User: The target is a cupin domain protein from Actinomycetes.

Target sequence: MTTWVLSGDDGRNGLTVARIRVVRPASRRPEDQRVHPGRDWFTVLSGTIELLLGEREVLVHEGEAASFSTMTPHAFGARGGPAEVIAVFDPDGERNHVDA

Starting binder sequence: MEDLSLDELLNLLAYYAKKGDEEKAAEVIKAMYEKYKDEDPKIYKAIALGVYFEGVEKYKEEENKPEYVIYPLEELEEAVEKLANQ

Structure prediction before any mutation:
Amino acid sequence: MTTWVLSGDDGRNGLTVARIRVVRPASRRPEDQRVHPGRDWFTVLSGTIELLLGEREVLVHEGEAASFSTMTPHAFGARGGPAEVIAVFDPDGERNHVDA
Amino acid sequence: MEDLSLDELLNLLAYYAKKGDEEKAAEVIKAMYEKYKDEDPKIYKAIALGVYFEGVEKYKEEENKPEYVIYPLEELEEAVEKLANQ
């Protein structure tokens, strides 16, 4: 997973915007799922993202965006090859998505 | 607006999303489309739409926030065009 932070200046509204290239499937281990306050957004530029929400799986395809509560245990990964997304992180979730 | 950085434009967009100022938000989105039209326009559309609509979702009342929602980008683009033509 490679992350390019595009905007992280927090002086006014505290959002982080990143372009992310995802090459591996989501981890299926429950202990690898994360929980933090807030809500995240990603838009799929290419490929397909598998979004895991607990035991559920949601496929998000090119030309689609997903909005979801980060209070639900979650993980994401690429399905069927590399994917690229534009992600928008809630201020409370910034450390969990950009520092990895 | 054309001399604002990406960071400054996105901060304005998030600010107007928070205030519920749909017309000003649409103006910022259109300014971003124009400023970045000769770069990867698909990417900058995704950035603008993402920041705006994530902001709209963030400030909904908690009882109105679904656990997750999937949005076709075409619907988001149509929504912005509707605001810009008011």
């Amino acid at each position: 997973m490679t992350t390019w932070v595009l905007s992280g200046d927090d002086g006014r509204n505290g959002l982080t915007v990143a372009r992310i290239r995802v090459v591996r499937p989501a981890s299926r281990r429950p202990e690898d799922q994360r929980v933090h306050p807030g809500r995240d957004w990603f838009t799929v530029l290419s490929g397909t993202i598998e979004l895991l929400l607990g035991e559920r799986e949601v496929l998000v395809h090119e030309g689609e965006a997903a909005s979801f509560s980060t209070m639900t245990p979650h993980a994401f990964g690429a399905r069927g090859g590399p994917a690229e997304v534009i992600a928008v992180f809630d201020p409370d979730g910034e450390r969990n998505h950009v520092d990895a | 607006m054309e001399d604002l950085s990406l960071d400054e434009l996105l901060n304005l967009l998030a600010y107007y999303a928070k205030k519920g100022d749909e017309e000003k938000a649409a103006e910022v989105i259109k300014a971003m489309y124009e400023k970045y039209k000769d770069e990867d326009p698909k990417i900058y559309k995704a950035i603008a739409l993402g920041v705006y609509f994530e902001g709209v979702e963030k400030y909904k009342e908690e009882e109105n926030k679904p656990e997750y929602v999937i949005y076709p980008l075409e619907e988001l683009e149509e929504a912005v065009e509707k605001l810009a033509n008011q």

Advisor: All structures and outcomes here are computed predictions, untested by experiment.

User: What happens when the binder changes F to Y at position 53, E to D at 67 and I to L at 70?

Advisor: Predicted binding is unchanged. Binder Y53 still rests against target W41 and also reaches S67. Binder D67 keeps the salt bridge to target R56 and the hydrogen bonds to S69 and T72, while binder L70 trades target V58 and A66 for V60. These conservative mutations seem tolerated together, and the starting design remains the parent sequence.

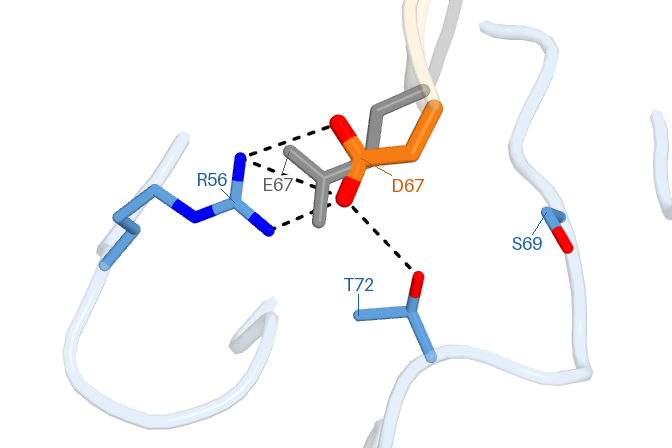
E to D at position 67 near target R56, S69 and T72, with the old side chain gray, the new one orange and target residues blue. Here and below, any dashes link polar atoms that lie close in one sampled model; the discussion ignores those that don't recur across predictions.

User: What about A to I at position 14, K to G at 42 and Y to M at 71?

Advisor: Predicted binding is greatly reduced. Binder I14 settles against target N13 and L15, but binder G42 loses a faint contact with target L45. On the binder's strand, M71 keeps the backbone pairing with target A65 but no longer meets W41. Losing that aromatic contact may matter, as may a flexible glycine in a helix.

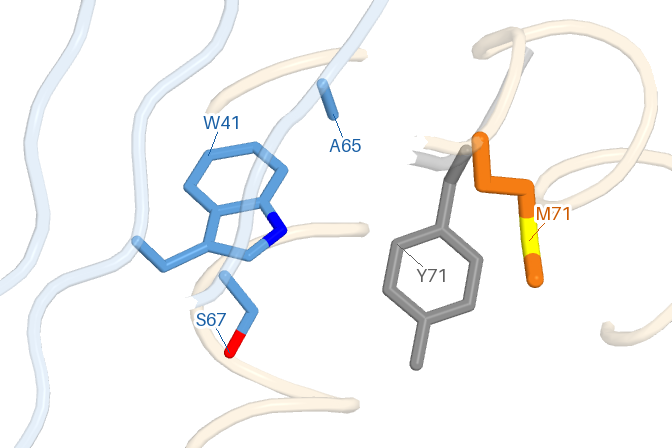
Y to M at position 71, with target W41, A65 and S67.

User: And E to Q at position 54 alone?

Advisor: This improves predicted binding. In the binder's third helix, E54 lies against target W41 and V88, with its negative charge close to target D90. Q54 keeps that packing and adds a hydrogen bond to the backbone of target R39. The neutral amide probably helps by removing repulsion and supplying a hydrogen bond donor. This mutant becomes the parent sequence.

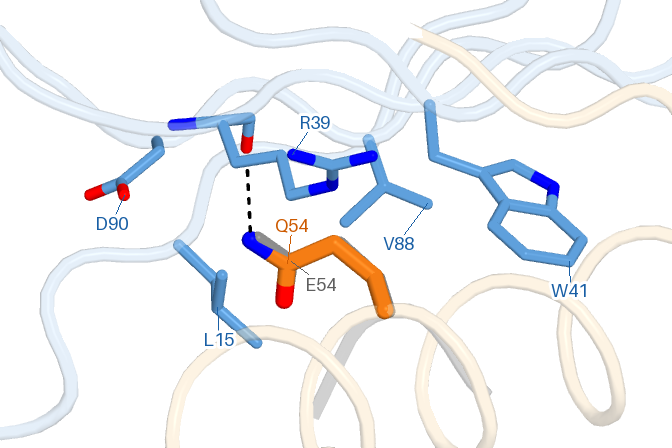
E to Q at position 54, with target R39, W41, V88 and D90.

User: How does G to N at position 50 fare?

Advisor: Predicted binding is reduced. Binder G50, a helical turn from Q54, only grazes target W41 and V88. N50 presses against both and hydrogen bonds to target T43, but binder Q54 loses its bond to target R39, and binder A46 and I47 lose hydrophobic contacts. A side chain here may push the helix out of position.

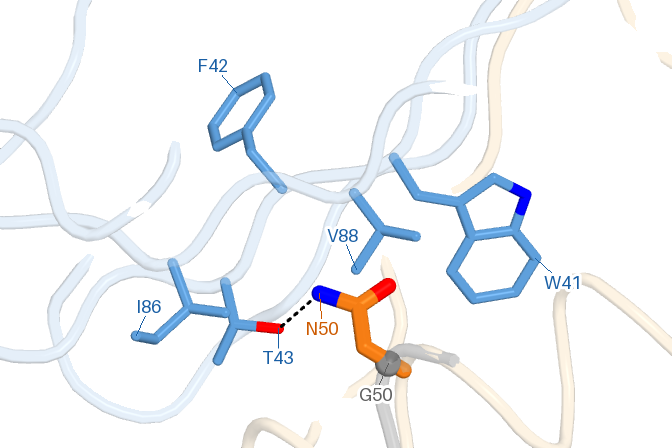
G to N at position 50, with target W41, T43 and V88.

User: What does I to Y at position 70 do?

Advisor: It sharply reduces predicted binding. On the binder's strand, I70 nestles among target V58, E64 and A66. Y70 hydrogen bonds to E64 but leaves the other two, and binder F53 and L76 come away from target W41. The ring is probably too bulky for a spot that suits an aliphatic side chain.

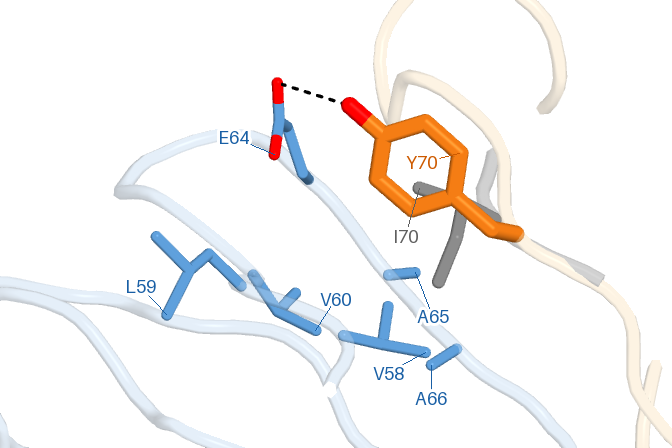
I to Y at position 70, with target V58, E64 and A66.

User: Does I to L at position 47 make a difference?

Advisor: Predicted binding stays about the same. In the third helix, binder I47 touches target L6, V17 and I86. L47 keeps I86 and swaps the others for target W4, which the binder's first helix now also reaches. One set of hydrophobic contacts appears to stand in for another, and the parent sequence keeps I47.

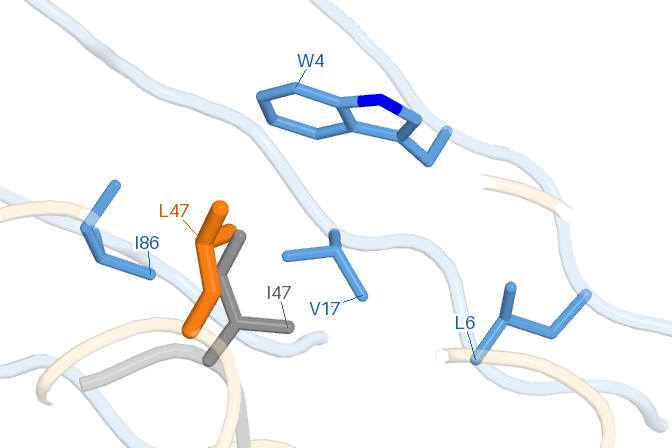
I to L at position 47, with target W4, L6, V17 and I86.

User: And next door, A to L at position 46?

Advisor: Again, predicted binding is unchanged. Binder L46 touches target T43 and I86, just as alanine does. Binder I43 gains contact with target I86 while binder I47 loses it, so the larger residue seems to fit without a net benefit. It is not carried forward.

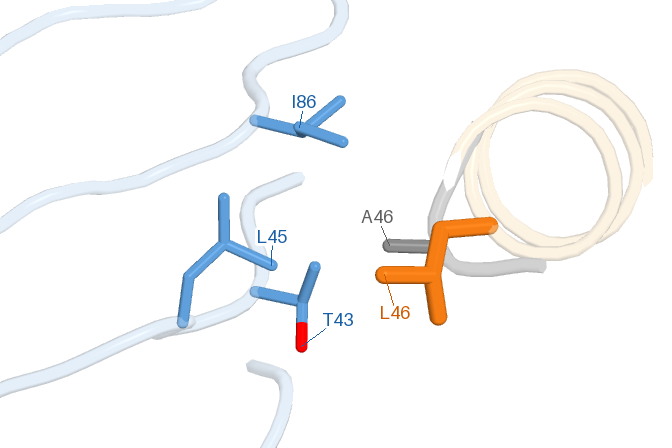
A to L at position 46, with target T43 and I86.

User: What about A to Y at position 46, G to M at 50 and Y to V at 71?

Advisor: Together they reduce predicted binding. Binder Y46 exchanges target I86 for L45, and binder M50 spreads over target W41, F42, T43 and A65. Binder V71 keeps its backbone pairing but loses target W41, and the bond from binder Q54 to target R39 disappears. Crowding at position 50 is plausible, though this mutant cannot separate the causes.

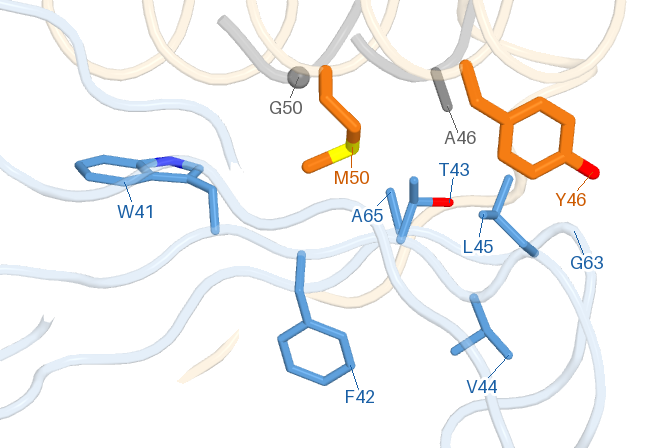
A to Y at position 46 and G to M at 50, with target W41, F42, T43, L45 and A65.

User: How about E to Y at position 67, Y to M at 68 and Y to W at 71?

Advisor: Predicted binding is reduced with this mutant. Binder Y67 rests against target L53 and T72 but gives up the salt bridge to R56 and the hydrogen bond to T72. Binder M68 keeps tyrosine's hydrophobic partners, target L53, V58 and F68. Binder W71, although aromatic, loses target W41. The changes at 67 and 71 are both possible causes.

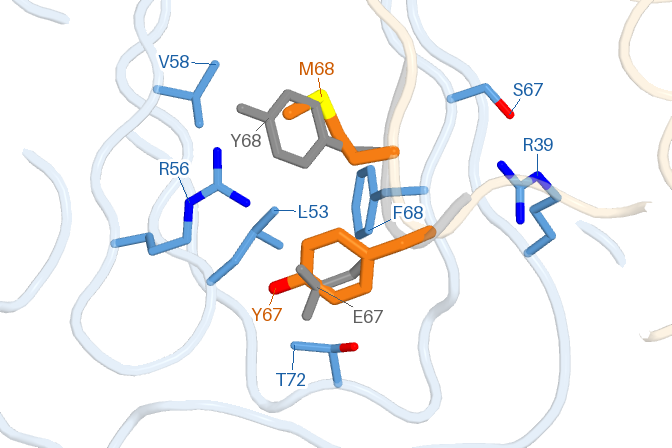
E to Y at position 67 and Y to M at 68, with target L53, R56, V58, F68 and T72.

User: What comes of E to K at position 23, F to N at 53 and Y to L at 68?

Advisor: They leave predicted binding unchanged. Binder position 23 has no lasting target contact with either residue, and binder N53 still lies against target W41. Binder L68 loses target F68 but holds L53 and V58. Neither aromatic ring appears essential in this combination, and the parent sequence stands.

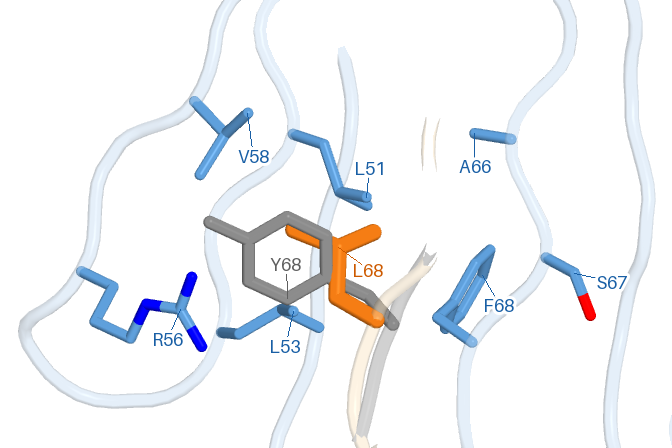
Y to L at position 68, with target L53, V58 and F68.

User: And L to I at position 6, G to H at 50 and F to I at 53?

Advisor: The result is a large reduction in predicted binding. Binder I6 loses a marginal contact with target L6, and binder I53 only brushes target W41. Binder H50 contacts target W41, T43 and V88, hydrogen bonding to T43, but binder Q54 again loses its bond to target R39. This resembles the asparagine mutant and suggests crowding, although the other mutations may contribute.

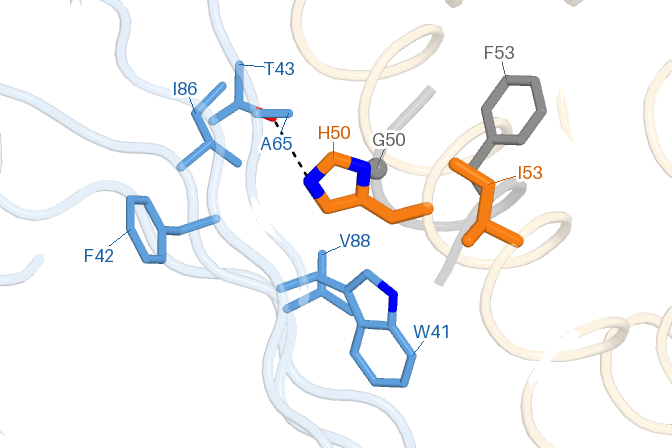
G to H at position 50 and F to I at 53, with target W41, T43 and V88.

User: What about L to I at position 10, V to S at 69 and I to V at 70?

Advisor: Predicted binding is improved. In the binder's first helix, I10 sits firmly against target S7 and V17, which leucine only skims. Binder S69 preserves the backbone pairing with target S67, and binder V70 shifts from target V58 and A66 to V60 while keeping E64. Binder Q54 also gains a hydrogen bond to the backbone of target V88. The binder may seat better overall, but no single mutation can take the credit. All three join Q54 in the parent sequence.

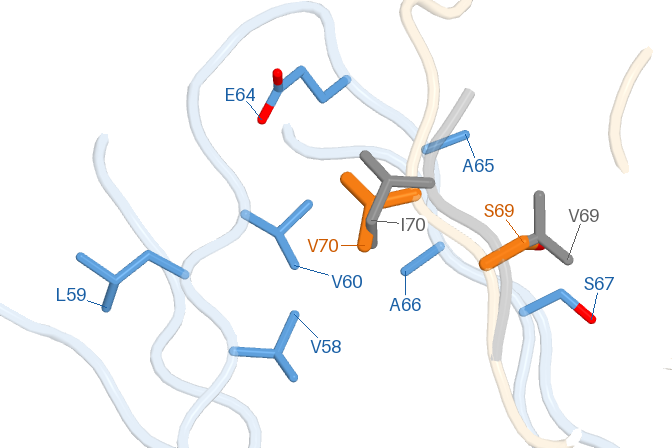
I to V at position 70 and V to S at 69, with target V58, V60, E64, A66 and S67.

User: How do K to L at position 18, K to R at 65 and L to Y at 73 fare?

Advisor: Predicted binding is much reduced. Binder L18 touches target L15 but cannot make lysine's hydrogen bond to the backbone of N13. Binder R65 brings a positive charge up against target R39. In the fourth helix, binder Y73 keeps target T43 and the backbone bond to G63 but loses W41. Charge repulsion and these lost contacts could each play a part.

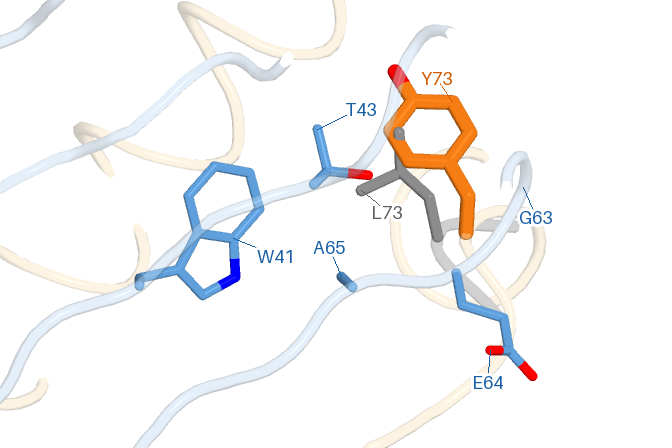
L to Y at position 73, with target W41, T43 and G63.

User: What happens with Q to N at position 54?

Advisor: That reduces predicted binding. Binder N54 still touches target L15, W41 and V88, but glutamine's hydrogen bonds to the backbones of R39 and V88 are gone. Asparagine has the same amide on a side chain one carbon shorter, so reach seems to matter as well as neutrality.

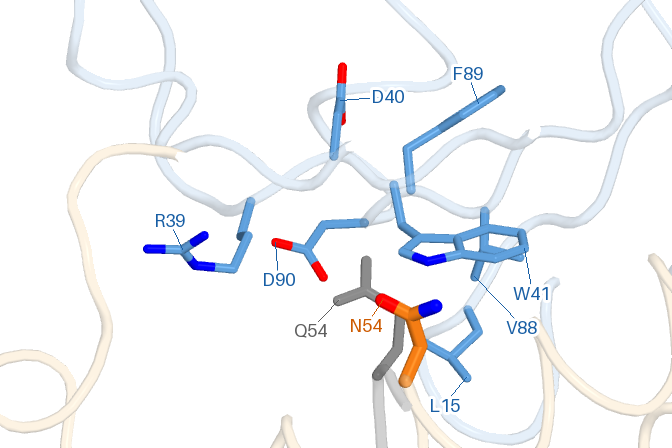
Q to N at position 54, with target L15, R39, W41 and V88.

User: And E to Q at position 67?

Advisor: Predicted binding is essentially unchanged. In the binder loop leading into the strand, Q67 keeps both the backbone pairing with target S69 and the hydrogen bond to T72. The parent sequence already lacks the salt bridge to target R56, so the charge appears dispensable here. E67 stays.

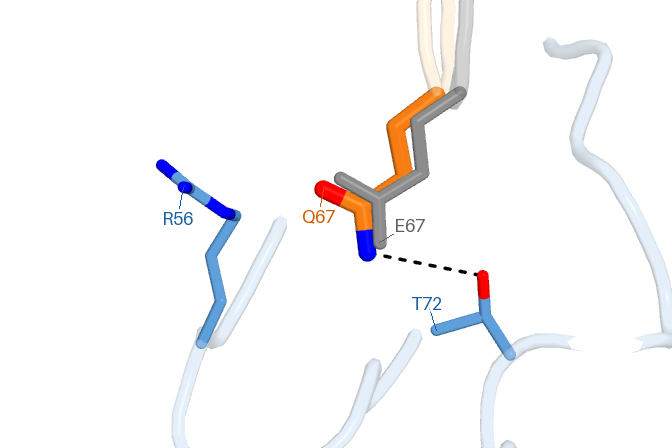
E to Q at position 67, with target R56 and T72.

User: What about I to E at position 43, L to T at 49 and G to Y at 50?

Advisor: These strongly reduce predicted binding. Binder E43 trades hydrophobic contact with target I86 for a salt bridge to R19, and binder T49 loses a light touch on target W41. Binder Y50 lies against target T43 and V88, while binder A46 loses target I86. A bulky ring may displace the helix, in keeping with the other position 50 mutants, but its effect is not isolated.

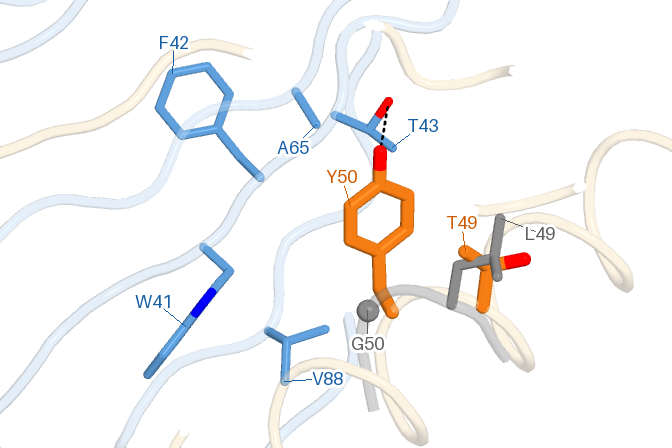
G to Y at position 50 and L to T at 49, with target W41, T43 and V88.

User: And K to A at position 58, Y to H at 59 and Y to L at 68?

Advisor: Predicted binding is unchanged overall. Binder A58 gives up the salt bridge to target D90, and binder position 59 stays clear of the target. Binder L68 loses target R56 and F68 but again holds L53 and V58. The salt bridge seems expendable in this combination, and the parent sequence is retained.

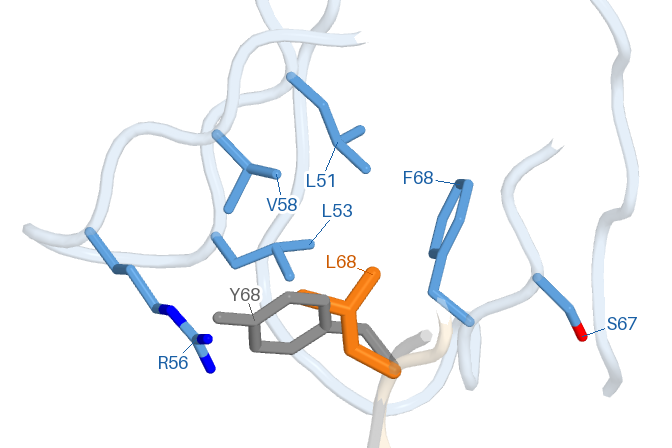
Y to L at position 68, with target L53, R56, V58 and F68.

User: Which design is best overall, and what does this target want?

Advisor: The best predicted binder carries L to I at position 10, E to Q at 54, V to S at 69 and I to V at 70.

Final sequence: MEDLSLDELINLLAYYAKKGDEEKAAEVIKAMYEKYKDEDPKIYKAIALGVYFQGVEKYKEEENKPEYSVYPLEELEEAVEKLANQ

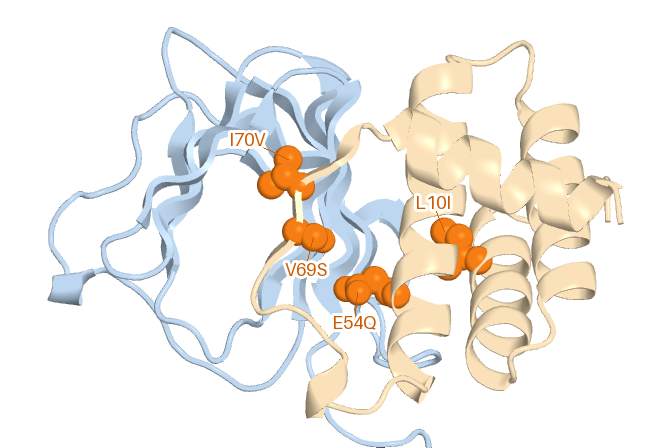
The whole final complex, with the target pale blue, the binder pale orange and side chains that differ from the start as orange spheres.

The predictions favor a binder whose residues 67, 69, 71 and 73 pair through their backbones with target S69, S67, A65 and G63, while its third helix lies close over target W41, I86 and V88. The clearest preference is glutamine at binder position 54, neutral beside target D90 and long enough to reach the target backbone. Glycine is favored at binder position 50, since every mutant with a side chain there fares worse, despite new contacts.

Elsewhere on the binder, the predictions favor aliphatic residues at 46 and 47 near target I86, a hydrophobic residue at 68 against target L53 and V58, and a hydrogen bonding side chain at 67 for target T72. Position 70 suits a compact aliphatic residue rather than tyrosine, with V70 favored in combination with I10 and S69. The charges at 58 and 67 appear optional. On the weaker evidence of combined mutations, the predictions also favor keeping binder Y71 and L73 beside target W41 and avoiding a positive charge pressed against target R39.